# Nanobody mutations and binding to the PaRep2b protein

The target is the PaRep2b protein from Thermoproteaceae: MGGREHVVKVIDGSAEFDVGRGGKILLRIKITAEVDGVRSEYEITFGRYGRINAALGFAYASANAPGGREADAKRFSALVKSLTGEEPRVYRINNSRIMMECGRKHLDGFKRYAELADTIAKWLEETGR

The starting nanobody, numbered sequentially rather than by an antibody scheme, is: QVQLVESGGGLVQAGGSLRLSCAASGRTSDLALMAWFRRAPGKEREFVAAIFVRFGKTYYTDSVKGRFTISRDHAKNTVSLQMNSLRPEDTAVYYCAALSRGSRNSLDGYSWGQGTRVTVSA

Modelled complex:
Amino acid sequence: MGGREHVVKVIDGSAEFDVGRGGKILLRIKITAEVDGVRSEYEITFGRYGRINAALGFAYASANAPGGREADAKRFSALVKSLTGEEPRVYRINNSRIMMECGRKHLDGFKRYAELADTIAKWLEETGR
Amino acid sequence: QVQLVESGGGLVQAGGSLRLSCAASGRTSDLALMAWFRRAPGKEREFVAAIFVRFGKTYYTDSVKGRFTISRDHAKNTVSLQMNSLRPEDTAVYYCAALSRGSRNSLDGYSWGQGTRVTVSA
Repeated sequence: MGGREHVVKVIDGSAEFDVGRGGKILLRIKITAEVDGVRSEYEITFGRYGRINAALGFAYASANAPGGREADAKRFSALVKSLTGEEPRVYRINNSRIMMECGRKHLDGFKRYAELADTIAKWLEETGR
Repeated sequence: QVQLVESGGGLVQAGGSLRLSCAASGRTSDLALMAWFRRAPGKEREFVAAIFVRFGKTYYTDSVKGRFTISRDHAKNTVSLQMNSLRPEDTAVYYCAALSRGSRNSLDGYSWGQGTRVTVSA
């Protein structure tokens, strides 16, 4: 059932650097959007991971969102697909957590938006190639 | 290789101030970030403050915001940490650290100084 149409309305977006507890240079992307009539703030946190220093971004679905974690993950996936052209990978971790993973292709997609572009470009340059 | 040498640690009463300094030498042209970390007795190293070398933006862990200021002297390749309104829980060994562009984005990708001890008495 990939390709179901969703109504996505982006309200606001920002990107900021942060430094995590372990000294990791992070990129936090926040998007306020209404997806299928539900308004929420979505946060994706990118870092560099593994031996190849891959750019990966993670978000977790909220149990408190309308419809619970499953519905929140579906709305997040629709938002990411709308903004970047690609769905995130979705991992179901036991009965209690759903993690969404974005990669470099999604980050490149986010970079096309003026509100995000400069900060994403700087983060890529400072943390990698 | 980047070599880092800290100075400025010592004993101070709660509410007091200290200024730490860190001199960087060696291969400094590719630095992305200079930072301070600290290790309290029995704990892991934790991030305190950072400054991006090229564009000057600063970041702080929440517990030090408004009290600590990181700054960089471009001409001398030094970074300083001004620590005001010190509390006993700020007691730790403070480490200067530097991260080059493209390095592992984790603790093992940093170059580290030897550390300077800060003790804040009640």

Every structure here is predicted, and every binding outcome is inferred from those structures rather than measured.

1. What is the expected effect on binding of R54H, in CDR2 of the starting nanobody? It is expected to diminish binding greatly. The binder's R54 lies against the target's E125 and forms salt bridges with both E125 and E126, neighbours on a helix. With histidine there, the binder cannot be placed reliably on the target, so its new contacts are unknown. Histidine is shorter than arginine and mostly uncharged at neutral pH, which probably makes it a poor partner for this acidic pair. The starting nanobody remains the reference, meaning the best design so far and the one that receives each new mutation.

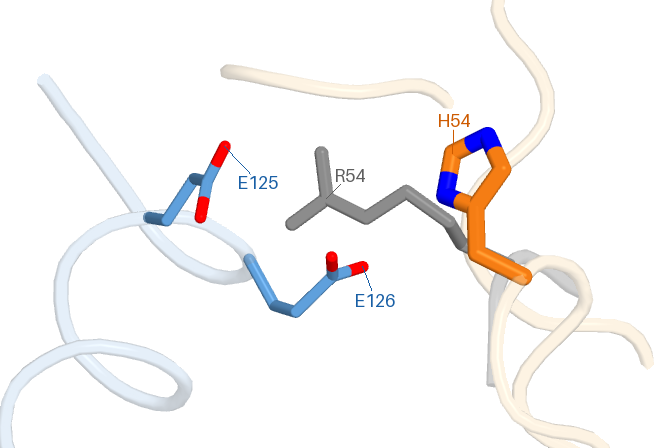
R54H is laid onto the earlier design's pose beside target E125 and E126, with the old side chain in gray, the new one in orange and the target's residues in blue. Only one of the repeated predictions is pictured each time, with dashes for its possible hydrogen bonds; the text counts only contacts that most of the models share.

2. How does binding shift, if at all, with G102A in CDR3? Predicted binding shifts sharply downward. In the reference, the binder's G102 only grazes the target's N53, E126, T127 and G128, and the alanine design yields no dependable complex to compare with it. Those faint contacts alone do not explain so large a loss. There may be no room for a methyl group near the end of the target's helix, or the binder's loop may need a backbone shape that glycine adopts more easily. G102 stays.

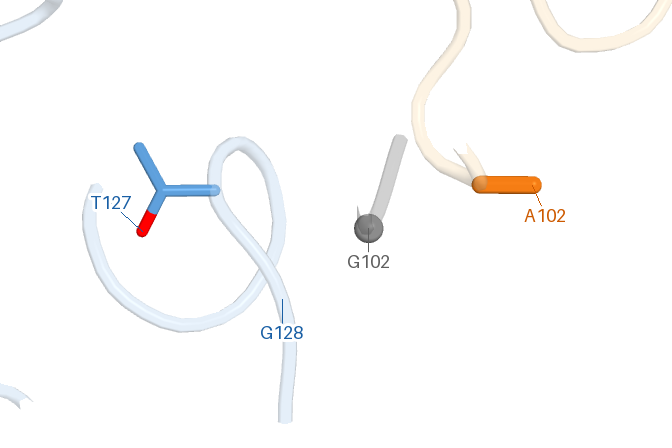
G102A is shown with target T127 and G128.

3. Would F52R, in CDR2, help or hurt the interaction with the target? It is predicted to hurt, and badly. The binder's F52 rests on the target's F17 and I25, nonpolar residues in strands, whereas the arginine design has no trustworthy bound arrangement. A likely reason is that a long, charged side chain would have to shed water to enter this greasy patch, and neither F17 nor I25 can compensate for that. The reference is unchanged.

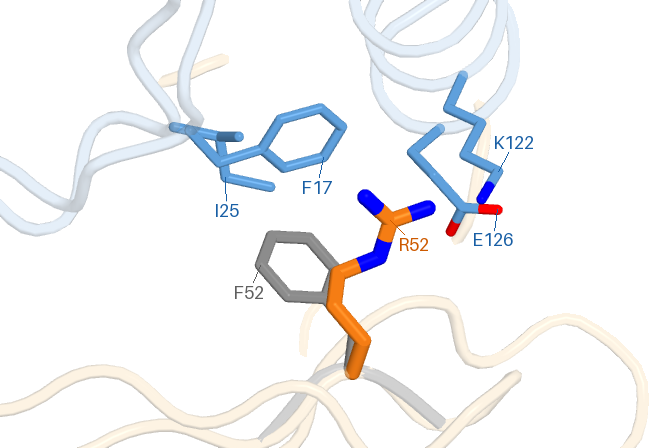
F52R is laid onto the earlier design's pose among target F17, I25, K122 and E126.

4. If A32H were adopted in CDR1, would it be worth keeping for binding purposes? No, modelled binding declines steeply with it. The binder's A32 makes only glancing contact with the target's E126, and with histidine in its place the position of the binder becomes uncertain. A bulky ring might crowd E126 or disturb the binder's own loops, though the contacts cannot settle this. The reference keeps its alanine.

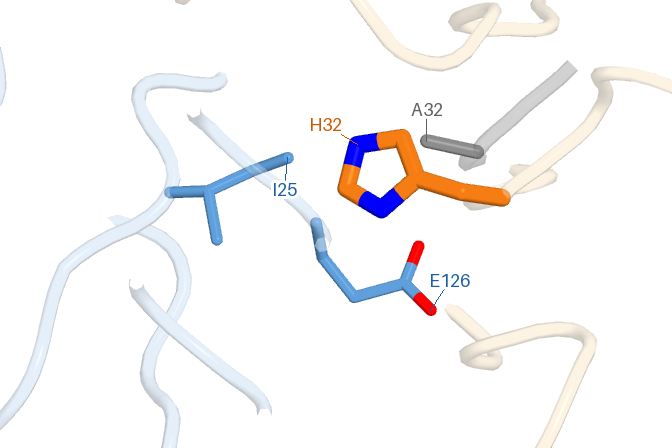
A32H is shown with target I25 and E126.

5. What effect on binding should be expected from F52L? It is expected to enhance binding. The binder's L52 still sits against the target's F17 but gives up the contact that phenylalanine has with I25. Elsewhere, binder F55 comes to rest on target K122, binder K57 forms a salt bridge with target E16, and binder G102 makes a hydrogen bond with target E126, backbone to backbone. Binder F37 and L107 lose their packing on target G23 and G22, respectively. A smaller side chain that is still nonpolar plausibly suits the patch while letting nearby loops settle against the helix. The F52L design becomes the reference.

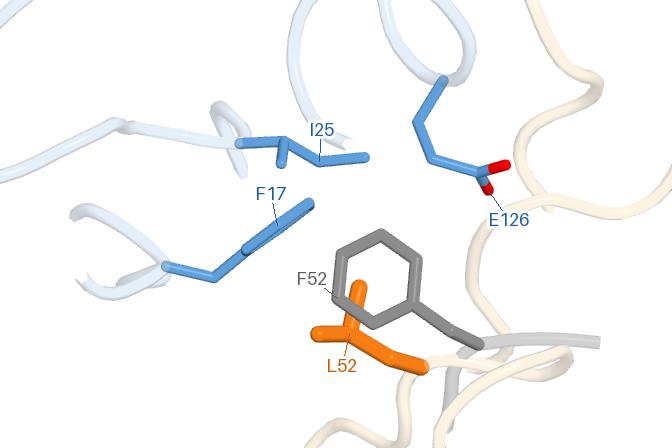
F52L is shown with target F17, I25 and E126.

6. Which way does binding shift, if at all, with S106G in CDR3? It shifts upward in the prediction. The binder's S106 has no consistent contact with the target, while G106 brushes the target's G22 and K24. The binder's L33 also gains packing against target V19. The new contacts at position 106 seem too light to account for the gain, so the benefit may come from glycine allowing CDR3 to bend more comfortably beside the target. The mutation is carried forward, making F52L/S106G the reference.

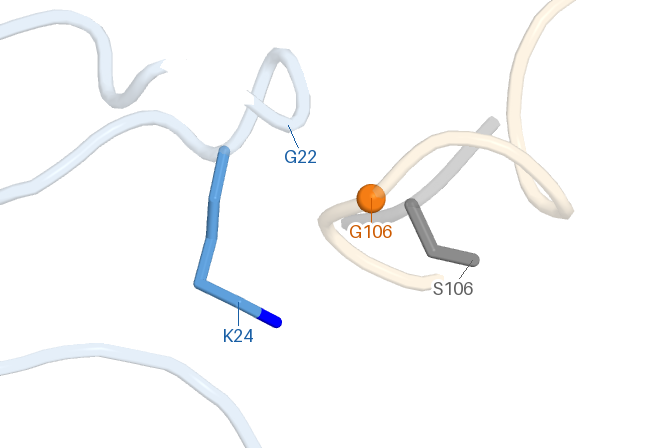
S106G is shown with target G22 and K24.

7. Would F55E, in CDR2, help or hurt the interaction? It hurts, according to the prediction. The ring of binder F55 lies against the target's F17, K122 and E126, but glutamate keeps only marginal contact with F17 and K122. Binder G102 moves its backbone hydrogen bond from target E126 to G128, binder R101 gains a salt bridge with target E126, and binder F47 comes away from target R21. Although the target's K122 might look like a partner for an acid, losing the ring and bringing a negative charge near E126 probably cost more than that attraction offers. The mutation is dropped.

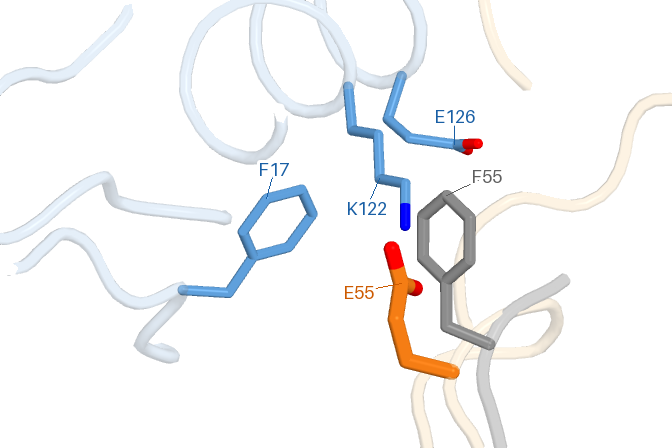
F55E is shown with target F17, K122 and E126.

8. Would L107I, in CDR3, be worth keeping for the sake of binding? Not especially; computed binding barely changes. In the current reference, the binder's L107 again lies against G22 in a target loop, and isoleucine only skims that residue. Moving the side chain's branch closer to the backbone loosens the contact at no evident cost, which suggests that it contributes little. The reference remains F52L/S106G.

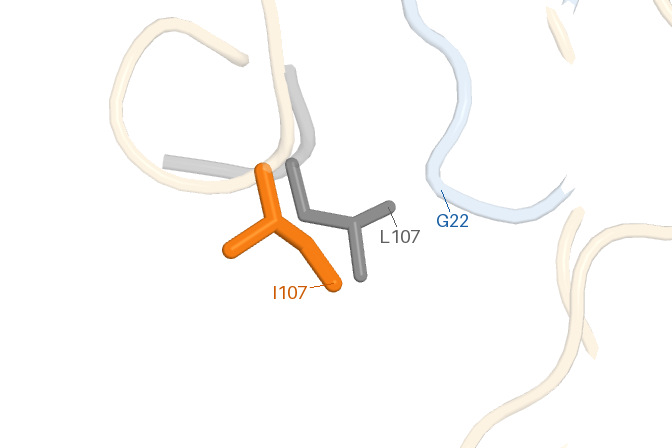
L107I is shown with target G22.

9. What is the expected effect of L107Q on binding? It is expected to have essentially none. Where the binder's leucine sits against target G22, glutamine makes just a faint contact. Binder R104 gains a hydrogen bond to the backbone of target R51, and binder L33 loses its packing on target V19. These changes may offset each other, or each may be minor. Either way, position 107 does not appear to need a nonpolar side chain, and the reference stands.

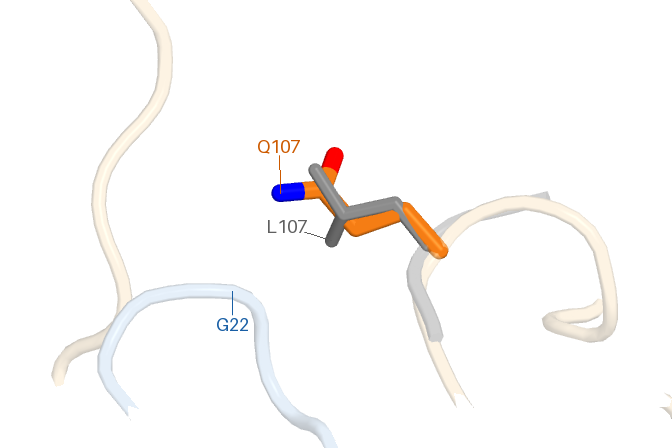
L107Q is shown with target G22.

10. How does binding shift, if at all, with L99M in CDR3? It shows no appreciable shift in the prediction. Both leucine and methionine at binder position 99 rest on the target's I25, although binder F47 loses its contact with target R21 in the methionine design. The two side chains are nonpolar and similar in volume, so they probably cover the isoleucine about equally well. With no advantage from the exchange, L99 is retained.

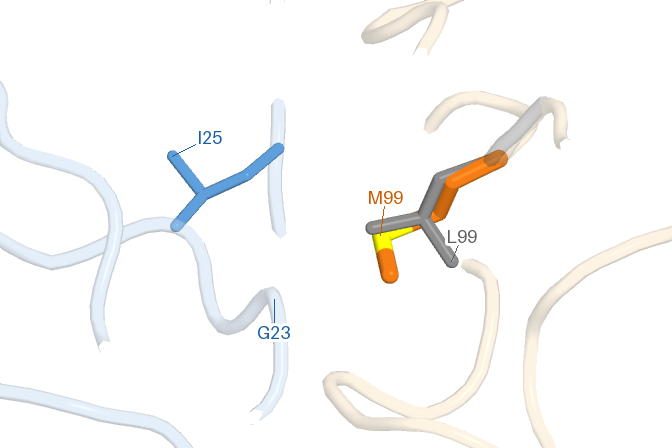
L99M is shown with target G23 and I25.

11. Would Y110A, in CDR3, help or hurt the interaction with the target? It is predicted to hurt a great deal. The binder's Y110 lies against the target's G23 and hydrogen-bonds to its backbone, whereas alanine has no lasting contact with the target. Binder N105 also loses its backbone hydrogen bond to target K24, and binder F47 leaves target R21. New packing of binder L52 on target I25 and binder R104 on target R51 does not make up the difference. Glycine leaves its backbone accessible, and tyrosine can meet it with both a flat ring and a hydroxyl, so Y110 likely anchors this part of CDR3. The tyrosine stays.

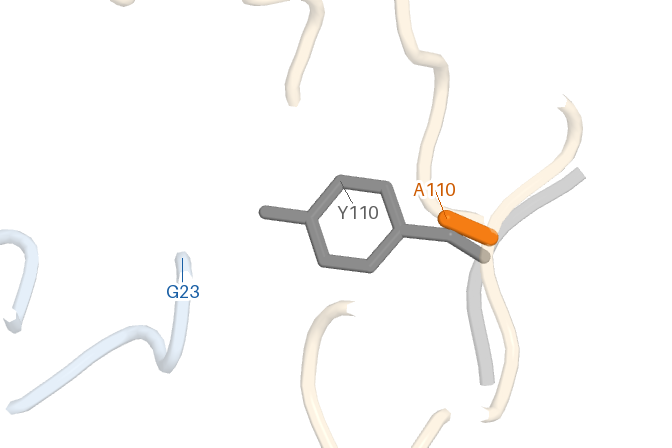
Y110A is shown with target G23.

12. If L107E were adopted, would it be worth keeping for binding purposes? Not particularly; modelled binding is much the same. Glutamate gives up the contact that binder L107 has with target G22 and finds no regular partner of its own. Binder F37 now lies against target G22, while binder F47 loses its packing on target R21. Tolerance of isoleucine, glutamine and a charged glutamate suggests that position 107 sits at the rim of the interface, where a side chain can turn toward water. The reference keeps L107.

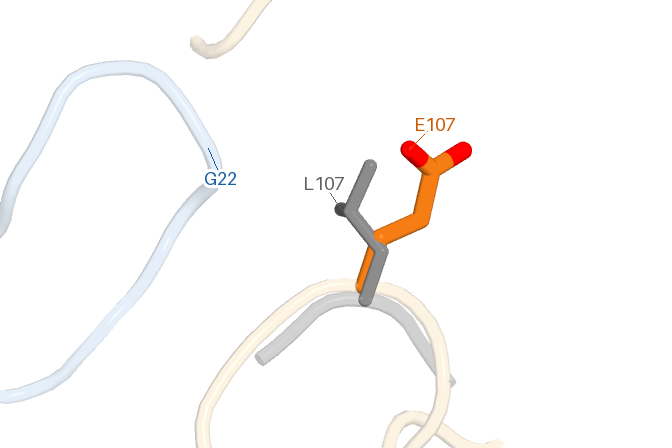
L107E is shown with target G22.

13. What is L52Y expected to do to binding? It is expected to diminish binding severely. The binder's L52 fits against the target's F17, but the tyrosine design gives no reliable complex from which to read contacts. Phenylalanine at this position does support a bound structure, so the ring alone is unlikely to be the whole problem. The hydroxyl adds length and polarity, and together with the arginine result this points to a confined, nonpolar site. L52 is retained.

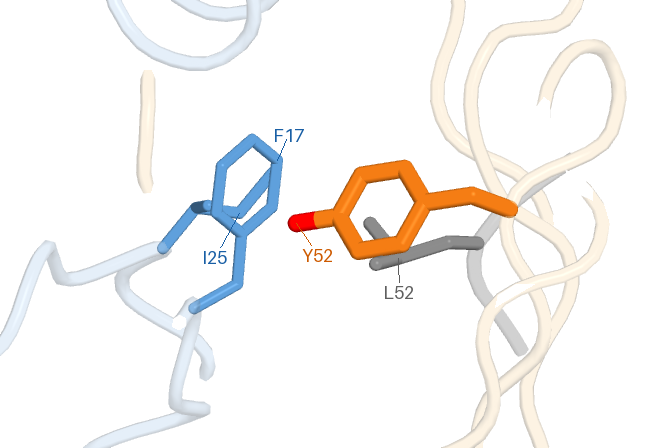
L52Y is shown with target F17 and I25.

14. Which way does binding shift, if at all, with F55Y? Computed binding shifts upward. The binder's Y55 keeps the packing that phenylalanine has on the target's K122 and E126 but no longer lies against F17, and binder R101 gains a salt bridge with target E126. That bridge also appears with F55E, so it is not sufficient for an improvement. Tyrosine may suit this site by keeping a ring against the charged side chains while offering a polar tip to their surroundings, although no hydrogen bond from it to the target is seen. The reference becomes F52L/F55Y/S106G.

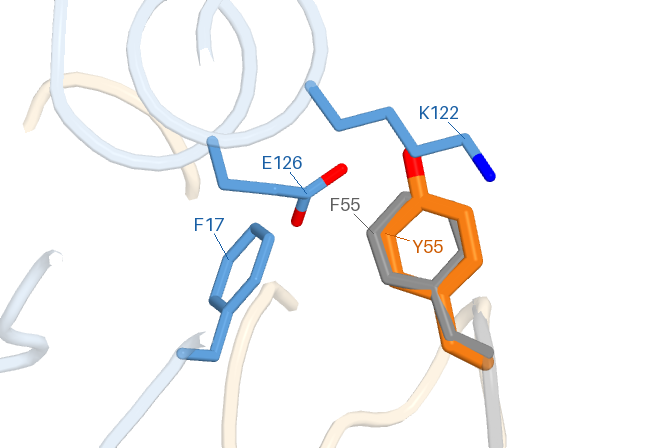
F55Y is shown with target F17, K122 and E126.

15. Would L99K help or hurt the interaction? It is predicted to hurt. Lysine at binder position 99 still rests on the target's I25, as leucine does, so the contacts do not explain the decline. Since methionine is tolerated, a long, flexible chain is probably acceptable, and the likelier cost is holding a positive charge beside a nonpolar surface. The mutation is not carried forward.

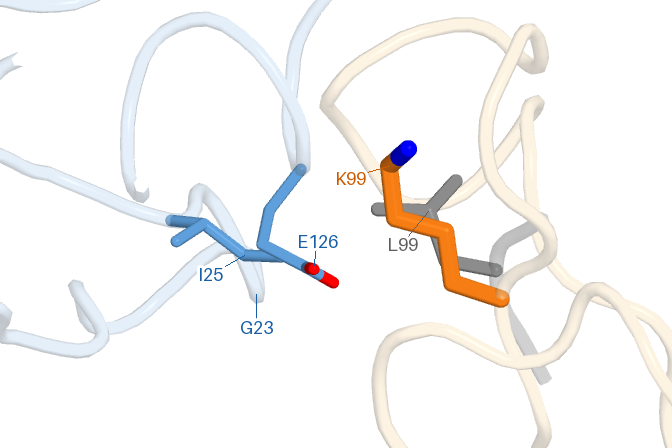
L99K is shown with target G23, I25 and E126.

The best design overall is F52L/F55Y/S106G, which has a confidently modelled interface and is predicted to bind far better than the starting nanobody. Its sequence is: QVQLVESGGGLVQAGGSLRLSCAASGRTSDLALMAWFRRAPGKEREFVAAILVRYGKTYYTDSVKGRFTISRDHAKNTVSLQMNSLRPEDTAVYYCAALSRGSRNGLDGYSWGQGTRVTVSA

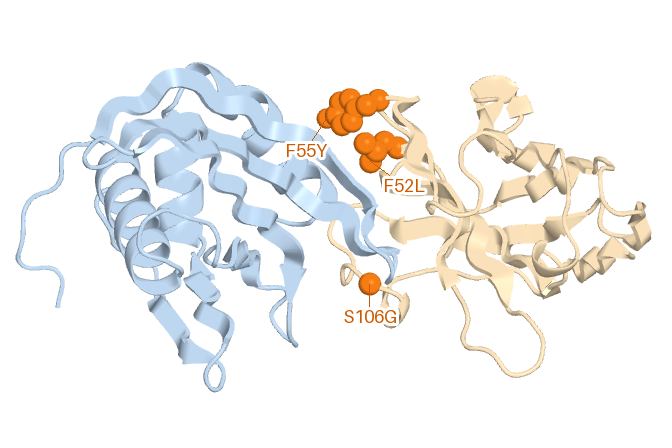
The whole final complex is shown with the target in pale blue, the binder in pale orange and the side chains changed by F52L/F55Y/S106G as orange spheres.

Against this target, the predictions favor a binder that covers the nonpolar strand residues F17, V19 and I25 while engaging the charged helix. The binder's L33, F47, A50, L52, Y59 and L99 provide that cover, though of these only positions 52 and 99 are varied here. Position 52 does best with a compact, nonpolar leucine, less well with phenylalanine, and far worse with tyrosine or arginine. Position 99 accepts leucine or methionine but fares worse with lysine.

At the helix, the predictions favor arginine at binder position 54, paired with target E125 and E126, and histidine is a poor substitute. Binder position 55 prefers an aromatic ring against target K122 and E126, with tyrosine ahead of phenylalanine and glutamate behind both. Binder R101 adds a salt bridge to target E126, though its contribution is not tested separately. Nearby, the binder's A32 and G102 are best left small, since the enlargement tried at each brings a large predicted loss.

Along the target's stretch from G22 to I25, the predictions favor keeping binder Y110 on the backbone of target G23 and placing glycine at binder position 106, next to the hydrogen-bonding N105. Binder position 107 is permissive, with leucine, isoleucine, glutamine and glutamate faring about alike. The changes to avoid, as modelled, are those that put charge or polarity on the nonpolar patch, add bulk at the small residues beside the helix, or remove the charge of the binder's R54 or the rings at its positions 55 and 110.